# A nanobody against the helix and strand edge of a UPF0235 protein

A surface that mixes charged side chains, exposed backbone and hydrocarbon poses a chemical problem: a partner must cover the nonpolar parts while replacing the water it strips from the polar ones. The site studied here, on UPF0235 protein ENN21_09055 from unclassified Spirochaetota, was such a surface. All structures were computed, and every binding effect is a prediction drawn from them, not a measurement.

Target sequence: MLPVYRCRPMNNMIMVDIIVSPKSSRQGVRLDDSGRIKVYLNSPPVDGKANEECLKLLSKTLGVAKTMISIERGASGRKKTLKIFGISREELAERIGKADLKK

Starting nanobody: QVQLVESGGGLVQAGGSLRLSCAASGITFRVYSMAWYRQDPGKQRALVARITRRGNTTYDDSVKGRFTISRDNAKNTVHLQMNSLKPEDTAVYYCNADSLVVEKNYWGQGTQVTVSS

Backbone model:
Amino acid sequence: MLPVYRCRPMNNMIMVDIIVSPKSSRQGVRLDDSGRIKVYLNSPPVDGKANEECLKLLSKTLGVAKTMISIERGASGRKKTLKIFGISREELAERIGKADLKK
Amino acid sequence: QVQLVESGGGLVQAGGSLRLSCAASGITFRVYSMAWYRQDPGKQRALVARITRRGNTTYDDSVKGRFTISRDNAKNTVHLQMNSLKPEDTAVYYCNADSLVVEKNYWGQGTQVTVSS
């Protein structure tokens, strides 16, 4: 594999809005019926802990390094705007959308 | 290279039925809301039926009880079953795909439906 393809700066930066639900019995990332991103966390609503779990969960779900995800707005609130590098909106939607078809 | 390809239009007698199909490629189909619109000459496209990602449906009042929208996420298709057709249903019908998370909206080329008396 040629790492040059991965080391080049990617201009596919996206800004996405999410809604976080802390203290959930189930951890996960989902799309609701209208296409909004919902993030369910086990951590209590102490901003530092929930934010850390959120970034870790999104990194795992989206397959991008945590350093590629930052909180631009709403660090202390449930509604957050994220900046994400290294993934397109279509790729993001694909990876999250699999869980939305659960029964 | 997104494509929405409609089929199943044609000429039918009043009281008859048609089944429109739309095959989607180049998108992550399951994250899109799908819809059928109609267009009369010189007018804007009007919503006929919509189906959300999770299967919730909405219909224009003029087609409720006669038309049924459905989707098959495994085959990347959306359908419009058109029963009890009337001459007023004559129009070009368009497939539409819309996604908030992807921030994209796509249209097919349209298929003619003509209902004769």

Numbering ran sequentially along each chain, without an antibody scheme. At the start, the binder's CDR1 lay along the target helix spanning R89 to L101. CDR2 met the strand and loop at target L31, D32 and D33, and CDR3 reached target L31, I37 and R89. Each trial made one or more swaps in the template, the best design up to that point.

## CDR2 at the strand edge, CDR1 on the helix

Trial 1, R53->K + R54->L, ranked worse than the starting design. Binder K53 kept the hydrogen bonds to the backbone of target L31 and D32 but lost the salt bridge to D100. Binder L54 removed a positive charge from beside target R30, yet gave up a hydrogen bond to the L31 backbone. Either loss could have contributed.

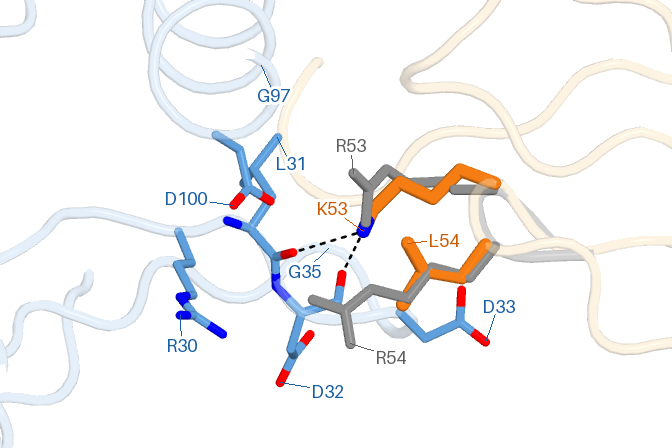
R53->K + R54->L near target R30, L31, D32, D33 and D100, with old side chains gray, new ones orange and target residues blue. Only one of the repeated predictions is pictured each time, with dashes for its possible hydrogen bonds; the text follows the consensus of the predictions, so the two can differ.

Trial 2 combined I27->L + Y32->G and gave a large predicted loss. Binder I27 had only grazed target E90, while Y32 had hydrogen-bonded to it. The variant could not be placed reliably on the target, so its contacts were unknown. Replacing an aromatic residue with flexible glycine may have loosened CDR1, although that swap was not tested alone.

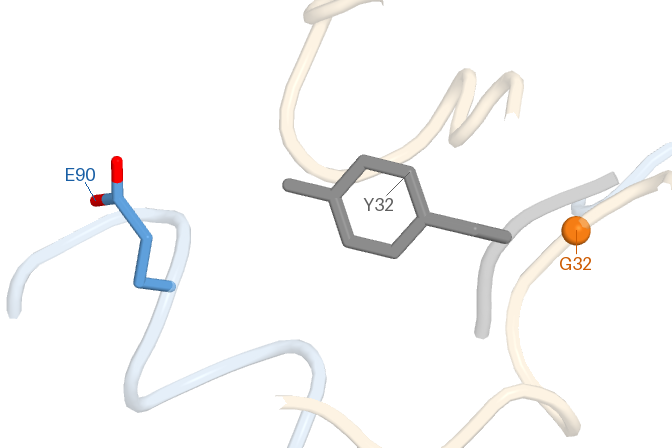
Y32->G beside target E90.

In trial 3, R53->N ranked better and became the template. The arginine had packed against target L31, bonded to the backbone of L31 and D32, and paired with D100; asparagine kept only the D32 bond. Elsewhere, binder R30 gained packing against target G97 and binder N56 against target D33, while binder T28 and Y32 lost their hydrogen bonds to target E90. The contacts did not readily explain the gain, though a compact amide may have let the loops settle differently.

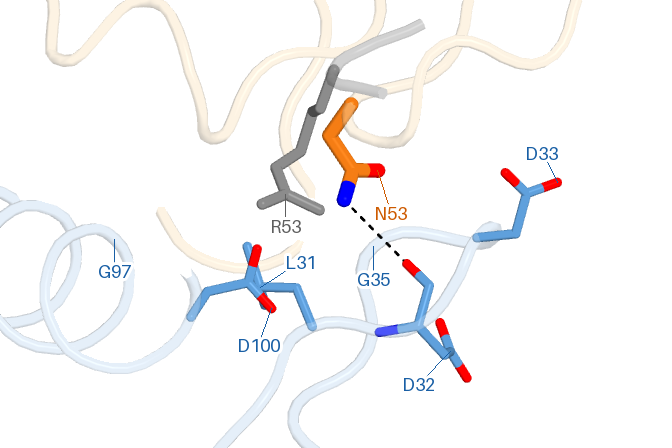
R53->N among target L31, D32, D33 and D100.

T28->N + N53->Y, in trial 4, scored far below this new template. Binder N28 made a backbone hydrogen bond to target E90, and binder Y53 both packed against and bonded to target L31 and D32. However, binder R30 came away from target G97 and L101, and binder V31 from target L31. The local additions apparently came at the expense of the fit of CDR1.

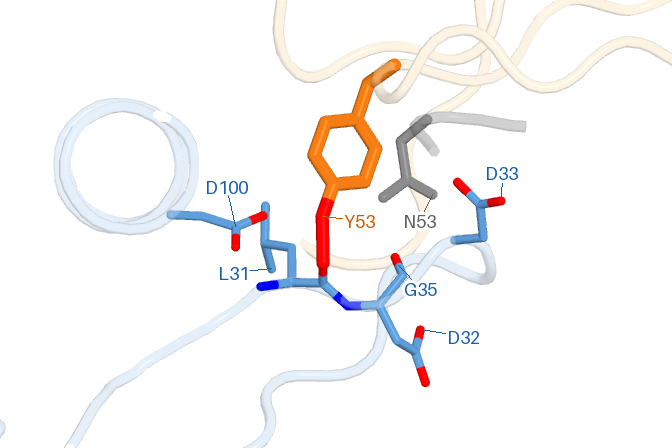
N53->Y with target L31, D32, D33 and G35.

The predicted effect of trial 5, R54->Y + N56->G, was strongly negative. In the template, binder R54 formed a salt bridge with target D100, which tyrosine replaced with a hydrogen bond and packing. Binder G56 lost the asparagine's hydrogen bond to target D33 and scarcely reached that residue, while binder N53 lost its bond to target D32. A weakened polar network was a plausible cause, with the share of each swap unresolved.

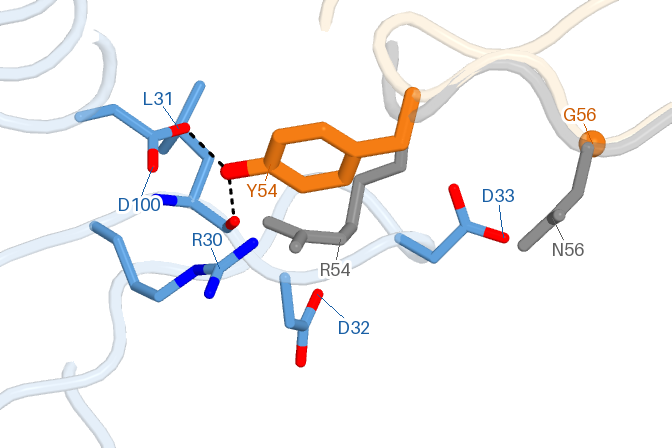
R54->Y + N56->G facing target L31, D32, D33 and D100.

Trial 6, T28->V + N53->Y, ranked lower. Binder V28 kept contact with target E94 but not A93. This time binder Y53 packed against target L31 and bonded to D100 instead of the D32 backbone, and binder Y32 regained its bond to target E90. Both designs with tyrosine at 53 had lost ground, but both also lacked the binder's T28.

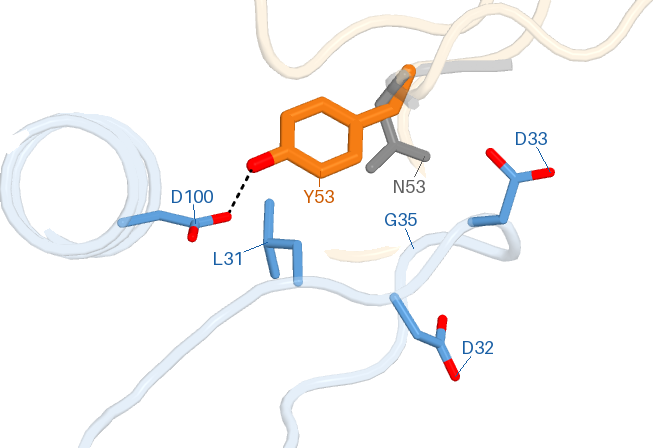
N53->Y alongside target L31, D32 and D100.

## Between the helix and the strands

Trial 7 introduced N56->S + V101->L, a predicted gain, and both swaps were carried forward. Binder S56 preserved the hydrogen bond to target D33 without the asparagine's packing. Binder L101 retained the valine's contacts with target I37, L92 and A93 and its backbone hydrogen bond to R89, and also reached target L31 and I96. Fuller occupation of this nonpolar pocket was a likely explanation, since burying hydrocarbon away from water is favorable, though the serine may have contributed.

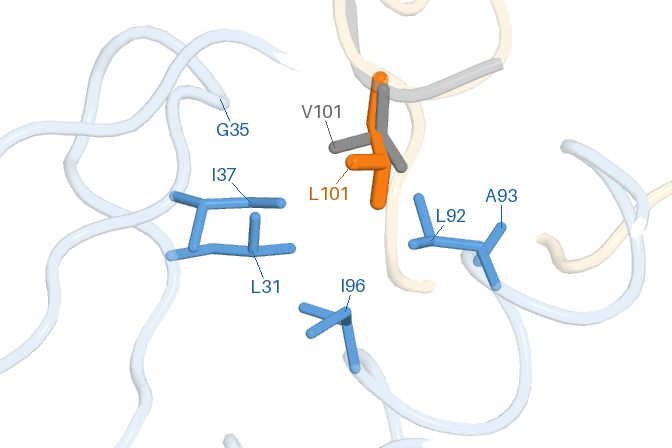
V101->L among target L31, I37, L92, A93 and I96.

## CDR1 and its neighbors along the helix

In trial 8, T28->R + N53->L ranked far worse. Binder R28 lay against target E94 as threonine had, forming no salt bridge. Binder L53 touched target G35, but its hydrocarbon side chain could not keep the hydrogen bond to the D32 backbone. Binder V31, R54 and L101 also lost packing against target L31, D32 and I96, respectively, suggesting a disturbance across the interface.

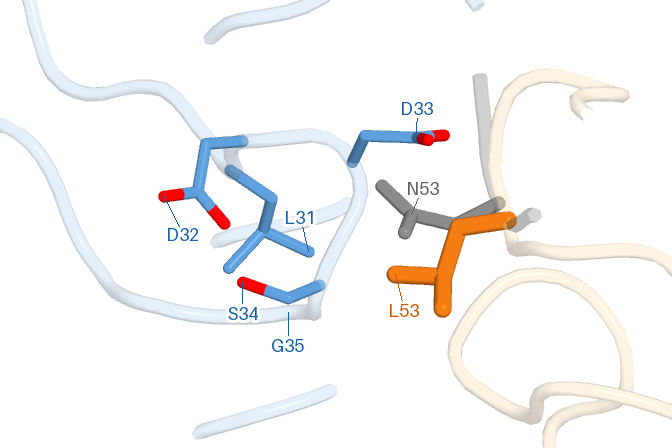
N53->L near target D32, D33, S34 and G35.

R30->W, the sole swap of trial 9, brought a large predicted loss. The binder's arginine had stretched across target G97 and L101, whereas tryptophan met only G97. Binder L101 also lost target I96. New hydrogen bonds from binder T28 to target E90, and packing of binder V31 against target A93, did not compensate. A long, flexible side chain seemed to suit this end of the helix better than a rigid ring.

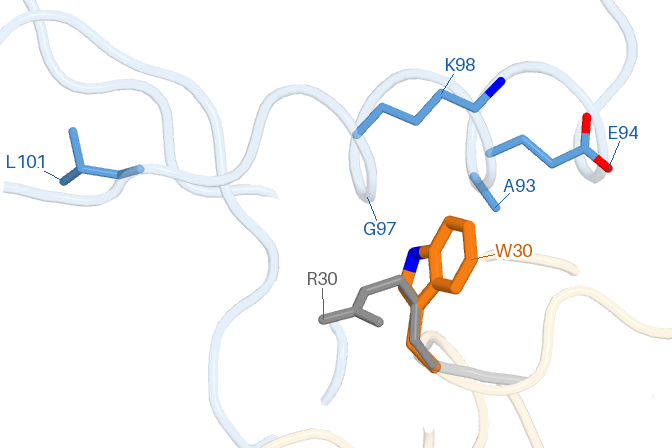
R30->W beside target E94, G97, K98 and L101.

Trial 10, R30->V + V31->L, scored far below the template. Binder R30 had covered target G97 and L101, and binder V31 had rested on target L31. No dependable arrangement of the new complex emerged. Lost reach at 30 or crowding at 31 was conceivable, but there were no contacts to decide between them.

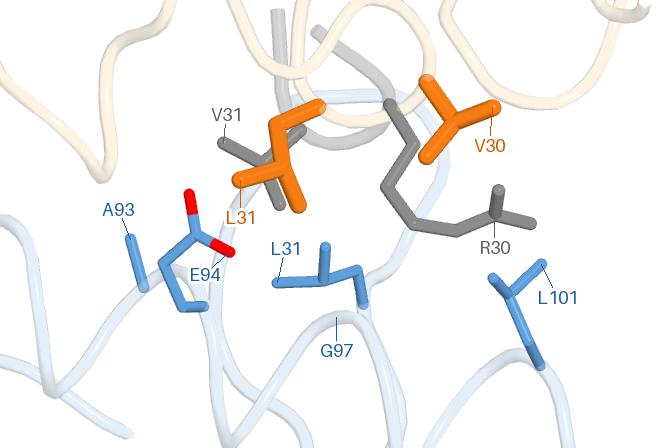
R30->V + V31->L with target L31, A93, G97 and L101.

## Around the acidic loop

With R54->L + L100->T, trial 11 ranked about level, and the template was retained. Binder L54 still packed against target D32 and D33, without the D100 salt bridge or the bond to the L31 backbone. Binder T100 hydrogen-bonded to the backbone of target S34, which leucine had only brushed, while binder L101 lost target L31 and I96. Opposing effects may have cancelled.

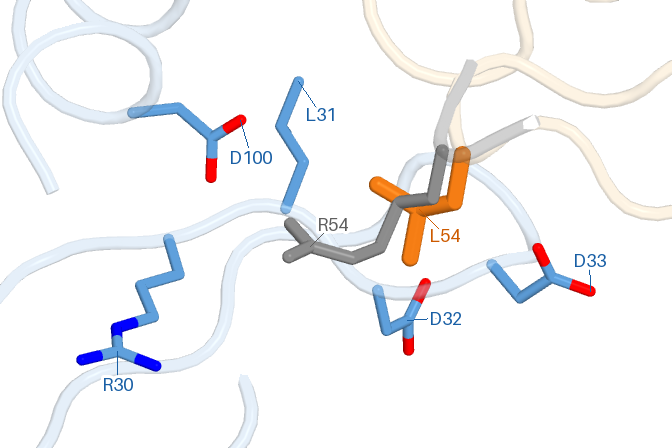
R54->L near target L31, D32, D33 and D100.

Trial 12 tested R54->N alone; the ranking was essentially unchanged and the swap was not kept. Asparagine maintained the bond to the backbone of target L31 and the packing against D33, but lost the D32 contact and the D100 salt bridge. That ion pair therefore appeared dispensable, perhaps because its attraction barely repaid the cost of removing water from the charges.

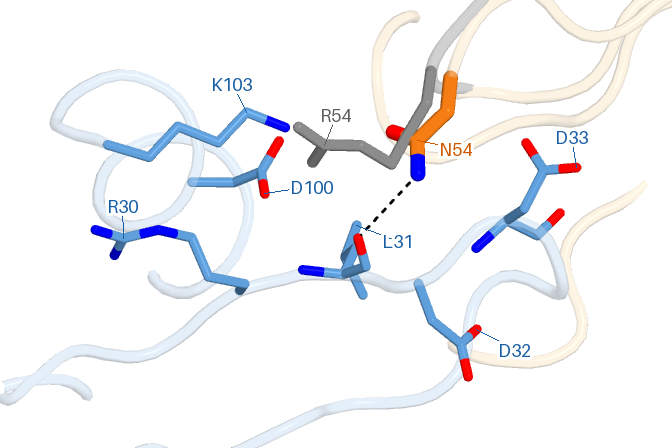
R54->N among target R30, L31, D33 and D100.

## The helix face, the pocket and their polar borders

The predicted effect of T28->W in trial 13 was negative. Tryptophan kept the contact with target E94 and extended to K98, and binder V31 gained target A93, but binder R30 lost its packing against target G97. The large ring may have shifted CDR1 on the helix.

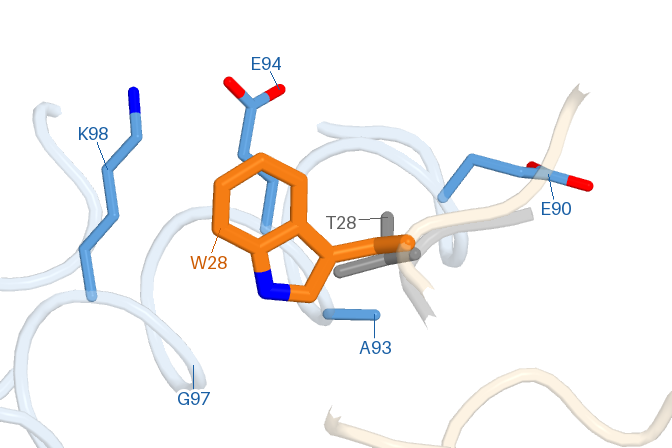
T28->W along target E90, A93, E94, G97 and K98.

Trial 14, L101->S, ranked far lower. Binder S101 still touched target I37 but lost L31, L92, A93 and I96, and its backbone bonded to target G35 instead of R89. Added contacts from binder T28, Y32 and V102 did not make up the difference. This single swap gave the clearest evidence that the pocket favored a substantial nonpolar occupant.

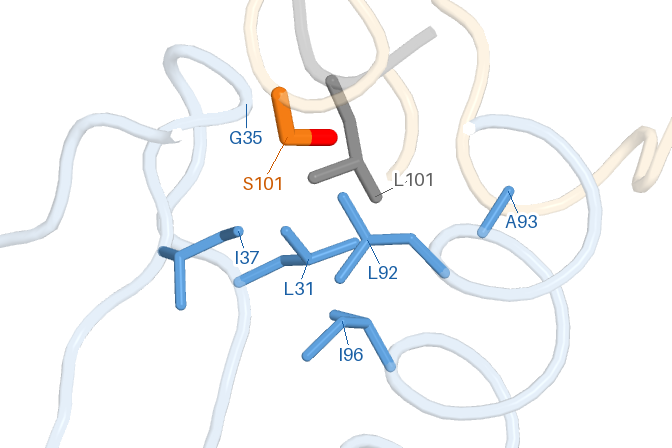
L101->S among target L31, G35, I37, L92 and I96.

Trial 15 paired N53->I + S56->D and scored below the template. Binder I53 exchanged the hydrogen bond to the target D32 backbone for packing against L31 and D33. Binder D56 put a negative charge beside target D33, where serine had made a hydrogen bond. Binder R54 gained a backbone bond to target D33 but lost packing against D32. Charge repulsion and the missing side-chain hydrogen bonds were both reasonable explanations.

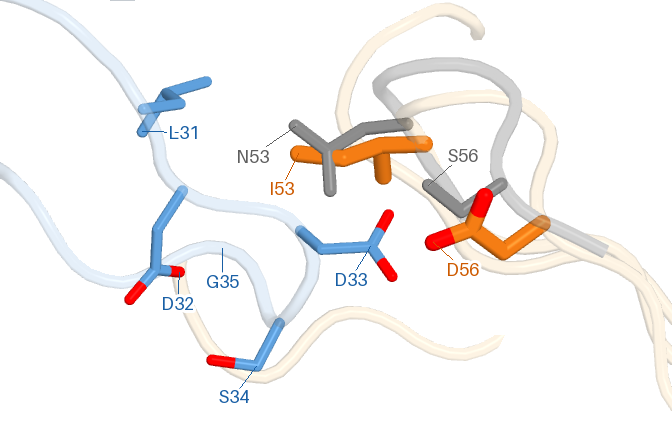
N53->I + S56->D facing target L31, D32, D33 and S34.

In trial 16, L101->F + E103->Q ranked higher, and both swaps were adopted. Binder F101 met the same pocket residues as leucine and kept the backbone bond to target R89. Binder Q103 stayed against R89, with a hydrogen bond replacing the salt bridge. Binder V102 gained packing against target R89 and A93, and binder T28 against A93. The ring may have filled the pocket more completely, but its effect could not be separated from the glutamine's.

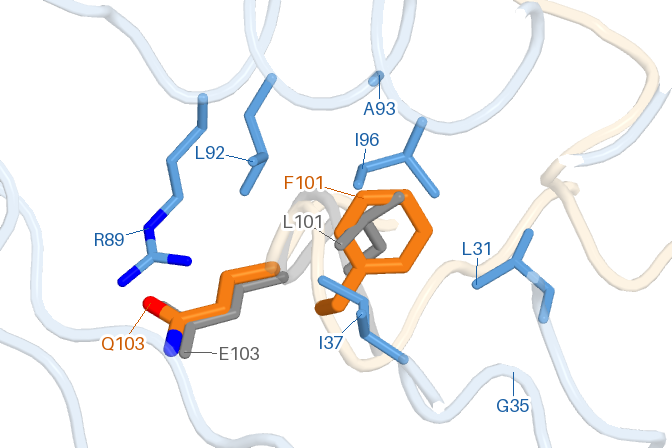
L101->F + E103->Q with target L31, I37, R89, L92, A93 and I96.

## The interface as a whole

The design from trial 16 was the best overall. It carried R53->N + N56->S + V101->F + E103->Q and ranked far better than the start.

Final nanobody: QVQLVESGGGLVQAGGSLRLSCAASGITFRVYSMAWYRQDPGKQRALVARITNRGSTTYDDSVKGRFTISRDNAKNTVHLQMNSLKPEDTAVYYCNADSLFVQKNYWGQGTQVTVSS

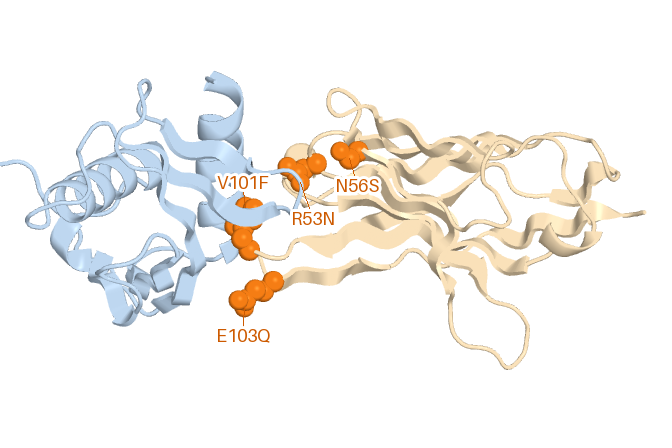
The whole final complex, with the target pale blue, the binder pale orange and side chains that differ from the start as orange spheres.

The predictions favored a large hydrophobic side chain at binder position 101, leucine or phenylalanine, in the pocket formed by target L31, I37, L92, A93 and I96. At the strand edge they favored small, neutral hydrogen-bonding groups: asparagine at binder 53 for the target D32 backbone, with binder T52 and S56 engaging target D33. Along the helix they favored retaining CDR1, especially binder R30, which in the final model lay across target G97 and L101 and paired with D100.

Salt bridges alone were a poor guide, since those from binder positions 53, 54 and 103 could each be given up in a design that ranked level or higher. The clearest things to avoid were a small polar residue at binder 101 and tryptophan at 28 or 30. Paired swaps also argued, less directly, against bulky or nonpolar residues at binder 53, glycine at 32 or 56, and an acid beside target D33.